A tryptophan on a loop of the target, flanked by a phenylalanine and a leucine, gives this binding site a prominent hydrophobic landmark. The target is a DUF4833 domain-containing protein, possibly just one domain of it, and the binder is a helical miniprotein of 63 residues. Every structure and every change in binding described here is a computational prediction rather than an observation.

Target sequence: MPPTFSMPTKSLLFIVLTFALFATPVWAQTKDPSPINFPTPKNVDNMLFYLQRDPNTNTLIYALNLKENGNIDASSPIQVYWIRYGEQGQKKDLGYIQRKFAYGIDTKALGGDKYEFRFVSHKKLPFYLQRTHDNSYHASVTINNHTIKVNRLFVRIQGGSFWLPNVKYAEIEGIDEATGKPIVERVSVK

Starting binder sequence: MDKKEVLKKLQEAVDQLEKRKDAKSHDTKKLIKKIREMMEYVRDNDDEELAEDVLEVIPFLFL

Predicted structure:
């Protein structure tokens, strides 16, 4: 017999990995995929995160608002604008109705280059803007004791009508601060 | 879609919400109030682009 009797151990590890792969793919799919391929914004200056709503590809950019000296504009630390992927991909300002009733944020300075912000459409969930150890800024939120560095917000609609849609949930996608791994959390709207 | 038609559709949505079994719930009353506030702004302002702006916000009223 070979002195390296590790071959059975390698075979056992292979079997365990096979079972894990078989068990996980089914449970990873918790929702019907959207029939729309949503664009991912690229090369957007100072972007903190973006927001999309099913099935609309037009995308809201939330970006750090810096003064000419490179410091954050404390009176308005986050700017919001469209990238109109459903049209020509142009940047477009928000209208008053859009800002007041849907996409706007309320911001409160907390000191030390830290800010709390809340969406006008869902004021009970606080988000935070703060500087990291690499002198960049990120937006974060805590859901079910997971603190997430936010990359994408998504509003899922399934059913209803255009004027009375059935909004199922908001989805928060980003990086789990504690593990450094990708995470997706859902916030029920009811 | 013009301003008149948007206001009509928003009113139809309010009417349907008021007929629902949960019409007196806090969440439904709050939603109706938000829709009416938006309708008042659209009605009070002579800006043709407001009608199109409304179309982009509808799902967020339900958050």

In the starting complex, the binder's first helix lies against the target's Trp163 and Leu164, and its second covers a target helix bearing Tyr96, Ile97 and Phe101. The third helix runs through the middle of the site, setting Phe60 among the target's Leu51, Tyr103 and Val155, and Glu56 beside the target's Arg53 and Arg84. Each mutant is made from the incumbent, the best design so far, and compared with it.

What V57F does, in the prediction, is sharply reduce binding. Val57, on the binder's third helix, fits against the target's Ile97, Gln98 and Ala102. Phenylalanine keeps Ile97 and Ala102 and trades Gln98 for Phe101, but the whole binder shifts. New polar contacts form near the target's Lys92 and Tyr96, while the binder's Val6 and Leu55 lose hold of Trp163. The ring is probably too large for the space, so accommodating it disturbs distant parts of the interface.

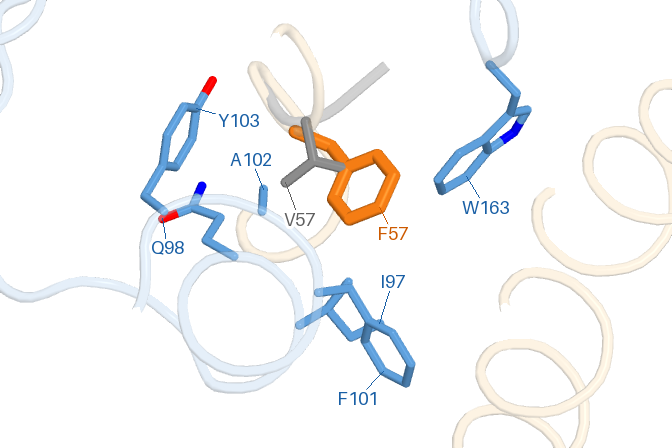
V57F near the target's Ile97, Gln98, Phe101 and Ala102, with the old side chain gray, the new one orange and target residues blue. Only one of the repeated predictions is pictured each time, with dashes for its possible hydrogen bonds; the text goes by what most predictions agree on, which may be fewer bonds.

In terms of predicted binding, D53Y with L63N is a long step backward from the incumbent. Asp53, on the binder's third helix, originally touches the target's Gln98. The terminal Leu63 rests on the target's Ser121, Val155 and Val189, with a backbone hydrogen bond to His122. The mutant cannot be placed reliably on the target, so its contacts are unknown. A polar asparagine may suit the valines poorly, or tyrosine may crowd Gln98, but the two changes cannot be separated.

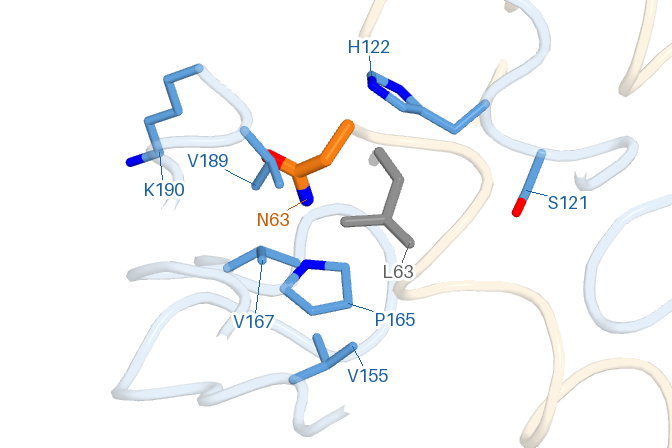
L63N with the target's Ser121, His122, Val155 and Val189.

Modelled binding, given V14I, stays about level. Neither valine nor isoleucine at this first-helix position makes lasting contact with the target. Elsewhere the binder's Val57 gains a contact with the target's Phe101, to no evident benefit, and the starting design remains the incumbent.

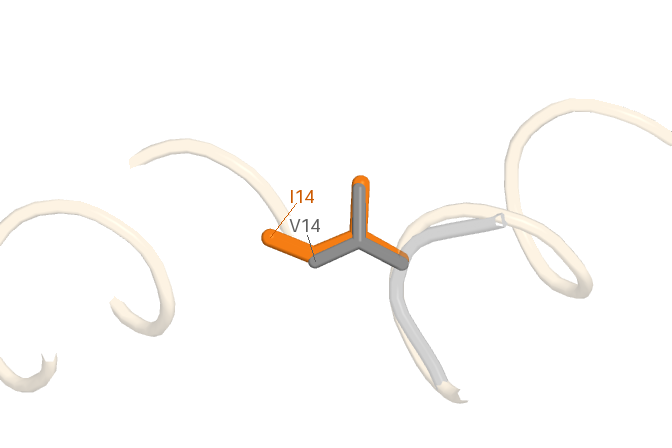
V14I, with no target residue near enough to be drawn.

From what the model says, L55F likely enhances binding. Leu55, on the binder's third helix, touches the target's Phe162 and Trp163. Phenylalanine keeps Phe162, gives up Trp163, reaches Asn56 and makes a backbone hydrogen bond with the target's Arg53. The binder's Glu49 and Glu52 also form salt bridges with the target's Lys92, although Glu52 now approaches the like-charged Glu87. The broader ring seems to span the gap between two target loops better than leucine does. This mutant becomes the incumbent.

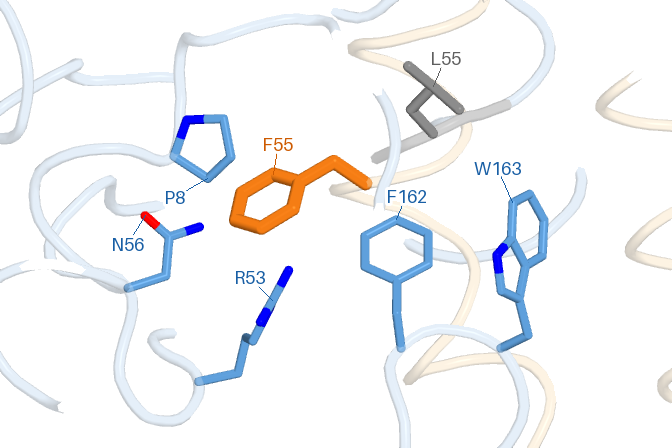
L55F among the target's Arg53, Asn56, Phe162 and Trp163.

With E52K and E56S included, the binder is expected to underperform the incumbent. Both changes remove acids from the third helix. Lys52 forfeits the salt bridge to the target's Lys92 and finds no stable partner. Ser56 keeps contact with the target's Trp82 and a backbone hydrogen bond with Tyr103, and it hydrogen-bonds to Gln98, but it loses Asn56 and the salt bridge to Arg84. Removing both negative charges from this basic patch is a plausible cause, though neither change can be blamed individually.

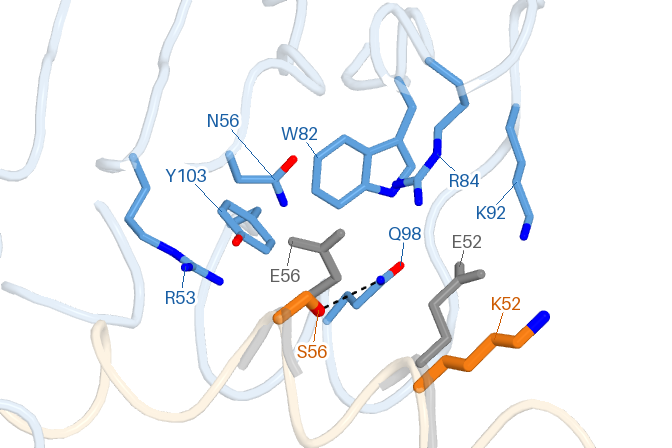
E52K and E56S with the target's Asn56, Trp82, Arg84, Lys92, Gln98 and Tyr103.

The predicted effect of L31S with M38L is to boost binding. Both lie on the binder's second helix, where position 31 has no persistent target contact before or after. Met38 touches only the target's Phe101 in the incumbent, whereas Leu38 touches both Ile97 and Phe101. The binder's Pro59 also gains the target's Pro165. Branched leucine may fit the hydrophobic helix face better than flexible methionine, but a contribution from Ser31 cannot be excluded. Both changes join L55F in the new incumbent.

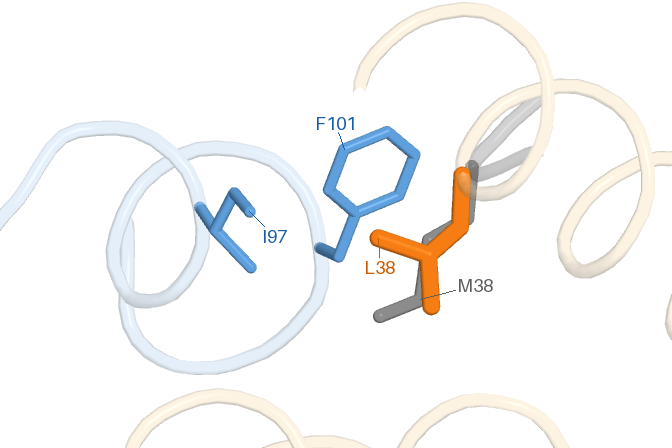
M38L beside the target's Ile97 and Phe101.

For computed binding, L50D is a step backward. Leu50, on the binder's third helix, has no consistent target contact in the incumbent. Aspartate touches the target's Ile97, putting a charge against a hydrocarbon side chain. Meanwhile the binder's Glu49 and Glu52 both lose their salt bridges to Lys92, and its Val6 leaves Trp163. Leucine may help hold this end of the helix in position even without touching the target.

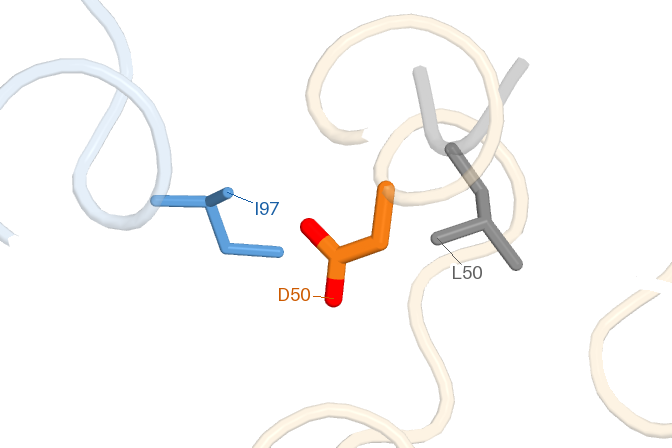
L50D next to the target's Ile97.

Predicted binding, given L50D and E56S together, drops. This time the binder's Asp50 makes no regular target contact, yet the bridges to Lys92 disappear again, which suggests an indirect effect. Ser56 hydrogen-bonds to the target's Gln98 and Tyr103 but loses Asn56, Trp82 and Arg84, and the binder's Glu52 pairs with Arg84 instead. Since L50D is unfavorable alone, the decline need not come from serine.

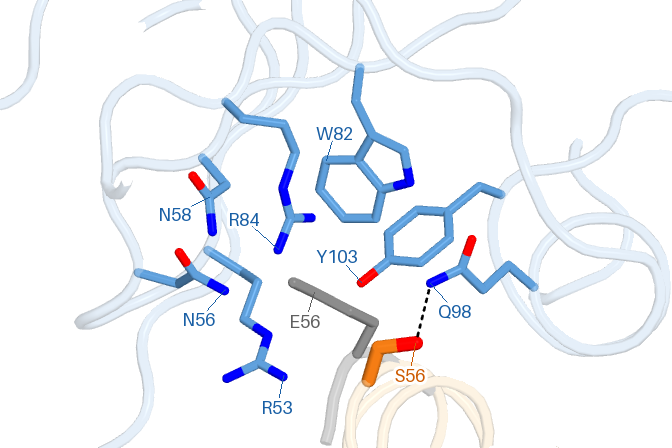
E56S in the L50D mutant, near the target's Asn56, Trp82, Arg84, Gln98 and Tyr103.

According to the model, D27S with E56S likely has little effect on binding. Position 27, on the binder's second helix, only grazes the target's Val189 and Lys190 as either residue. Ser56 again bonds to the target's Gln98 and Tyr103, and Glu52 again switches from Lys92 to Arg84. The binder's Glu56 is therefore replaceable here, perhaps because a neighboring acid takes over its salt bridge, something Lys52 could not do in the earlier mutant.

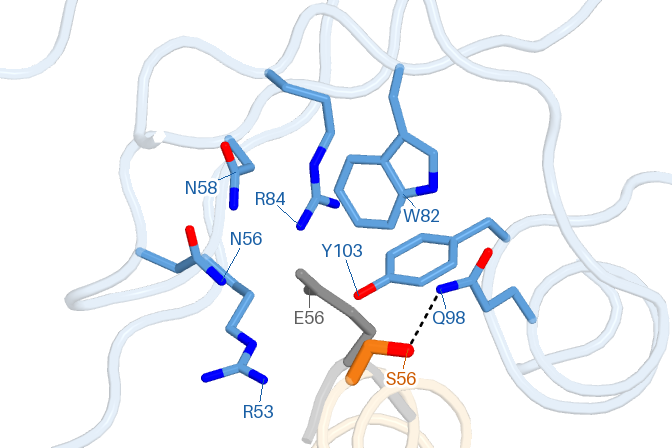
E56S in the D27S mutant, near the target's Asn56, Trp82, Arg84, Gln98 and Tyr103.

Carrying E37D and L50D, the binder is predicted to fall short of the incumbent. Glu37, on the binder's second helix, lies against the target's Phe101, which the shorter aspartate hardly reaches. Asp50 meets the target's Ile97, and the salt bridges to Lys92 are lost once more. The pattern closely resembles that of L50D alone, making that change the likelier cause.

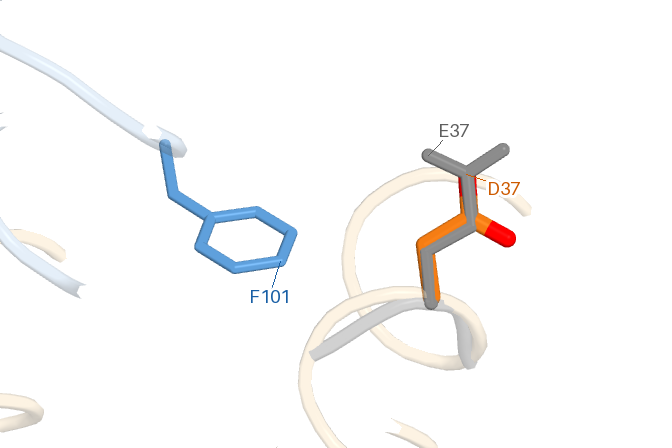
E37D beside the target's Phe101, with the old binder superimposed on the new pose.

What K9V and F55E do together, by the model's account, is reduce binding. On the binder's first helix, valine preserves the contact Lys9 makes with the target's Trp163, although the binder's Val6 and Leu10 lose theirs. Glu55 retains the target's Phe162 but gives up Asn56 and Arg53, including the backbone hydrogen bond. An acid might seem a natural partner for arginine, yet no salt bridge appears. The result fits a preference for a ring at position 55, though K9V may share responsibility.

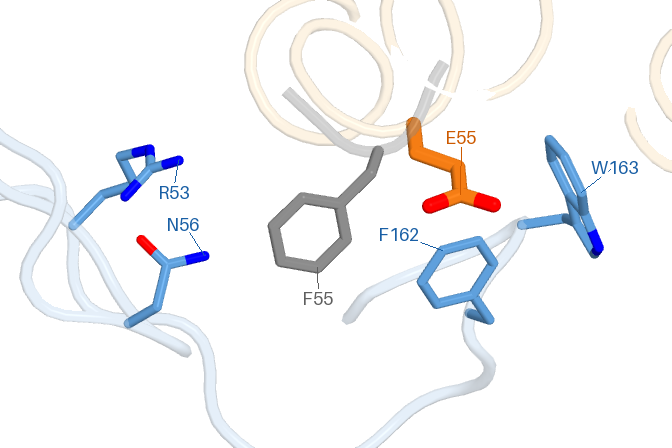
F55E with the target's Arg53, Asn56, Phe162 and Trp163.

In terms of modelled binding, D27S alone is neither a clear gain nor a clear loss. The binder's Asp27 just brushes the target's Val189 and Lys190, and serine settles against Lys190. The aspartate has no salt bridge to give up, which may explain why its charge matters little at this edge of the site.

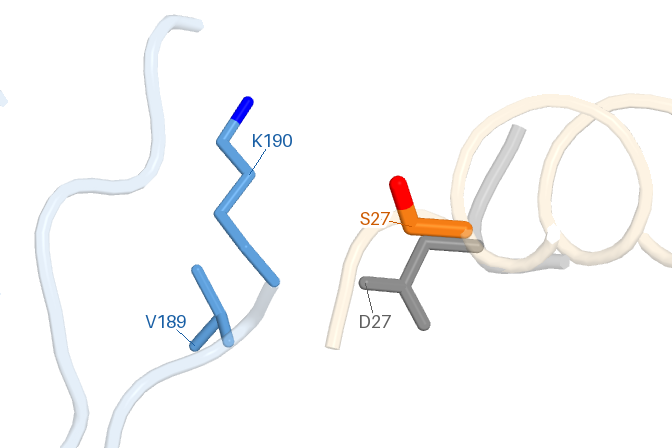
D27S near the target's Val189 and Lys190.

With E52Q, computed binding holds roughly steady. The binder's Glu52 is attracted to the target's Lys92 but sits close to the acidic Glu87. Neutral glutamine hydrogen-bonds to both. Losing a salt bridge and relieving a repulsion may roughly cancel.

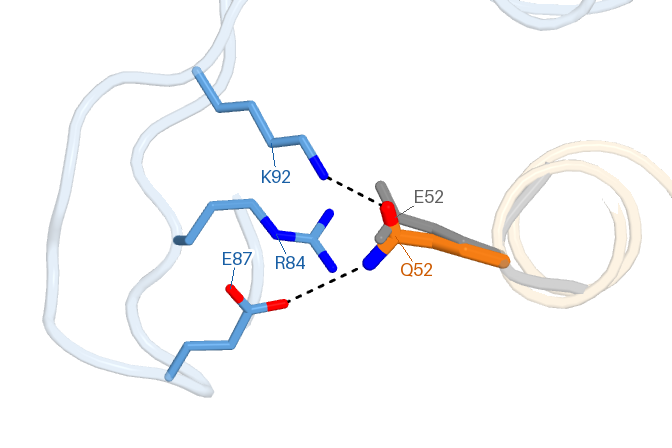
E52Q among the target's Arg84, Glu87 and Lys92, with the old binder superimposed on the new pose.

The model suggests that E37D alone leaves binding much as it was. The binder's Asp37 still reaches the target's Phe101, and although its Leu61 slips off that ring and its Phe55 eases away from Arg53, neither loss has an evident cost. This supports L50D as the source of the earlier pair's decline.

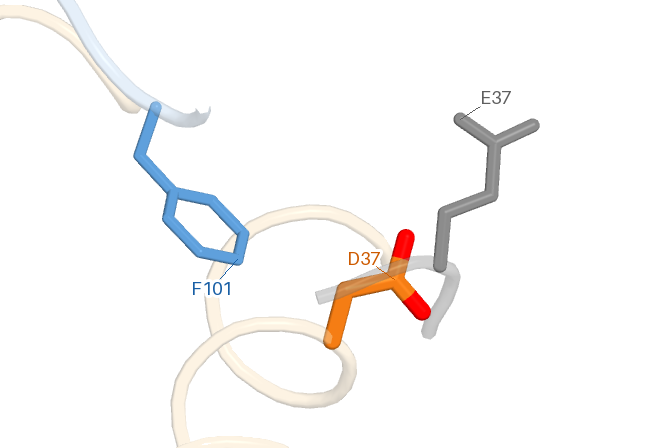
E37D against the target's Phe101.

As long as A13T is the only change, the binder is expected to track the incumbent closely. Alanine and threonine at this first-helix position both touch the target's Leu164. The larger side chain finds no new partner, and the binder loses some contact elsewhere, including that of Phe62 with the target's Val167. There appears to be room for threonine but no reward for it.

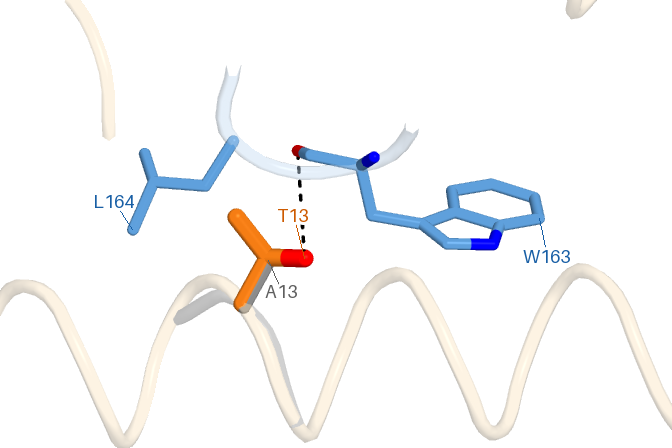
A13T beside the target's Trp163 and Leu164.

E56Q, in the prediction, leaves binding essentially unchanged. The binder's Gln56 cannot form a salt bridge with the target's Arg84, but it hydrogen-bonds to Asn56 and Tyr103 and lies against Trp82 and Gln98. As in the level serine mutant, the binder's Glu52 moves from Lys92 to Arg84, which may compensate.

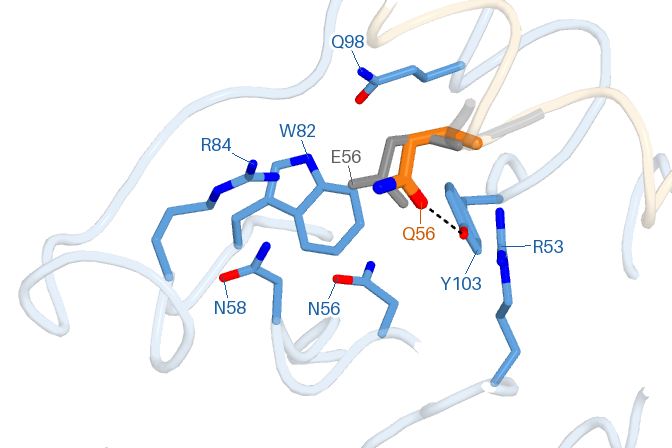
E56Q with the target's Asn56, Trp82, Arg84, Gln98 and Tyr103.

The best design overall carries L31S, M38L and L55F. It is predicted to bind better than the starting design, and its interface is modelled with confidence.

Final binder sequence: MDKKEVLKKLQEAVDQLEKRKDAKSHDTKKSIKKIRELMEYVRDNDDEELAEDVFEVIPFLFL

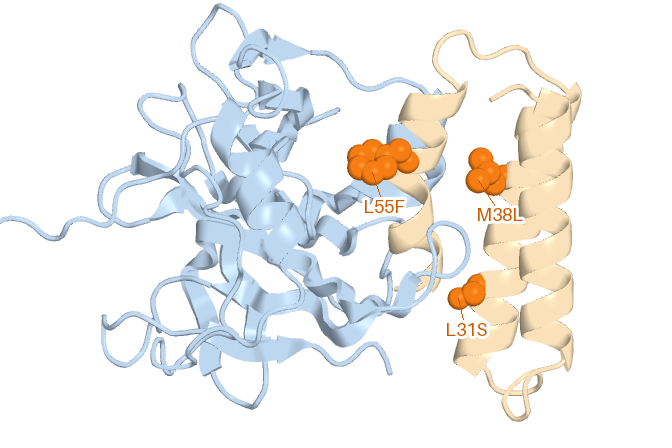
The final complex, with the target pale blue, the binder pale orange and side chains that differ from the start as orange spheres.

The predictions favor a binder whose hydrophobic side chains are sized to their places. Position 55 does best with an aromatic ring beside the target's Arg53, Asn56 and Phe162, whereas position 57 prefers compact valine to phenylalanine against Ile97 and Ala102. Leucine at 38, tested only with Ser31, suits the target's Ile97 and Phe101. The binder's first helix covers Trp163 and Leu164, while its Phe60, Phe62 and Leu63 occupy the hydrophobic surface around Val155, Val167 and Val189, although no mutant isolates the value of those terminal residues.

The polar contacts are more forgiving. Glutamine is tolerated at either 52 or 56, but the predictions favor keeping an acid at one of them, within reach of the target's Arg84. Binder positions 13, 14, 27 and 37 accept the modest changes tried, without gain. The changes to avoid are a bulky ring at 57, aspartate at 50, and the pairs D53Y with L63N, E52K with E56S, and K9V with F55E.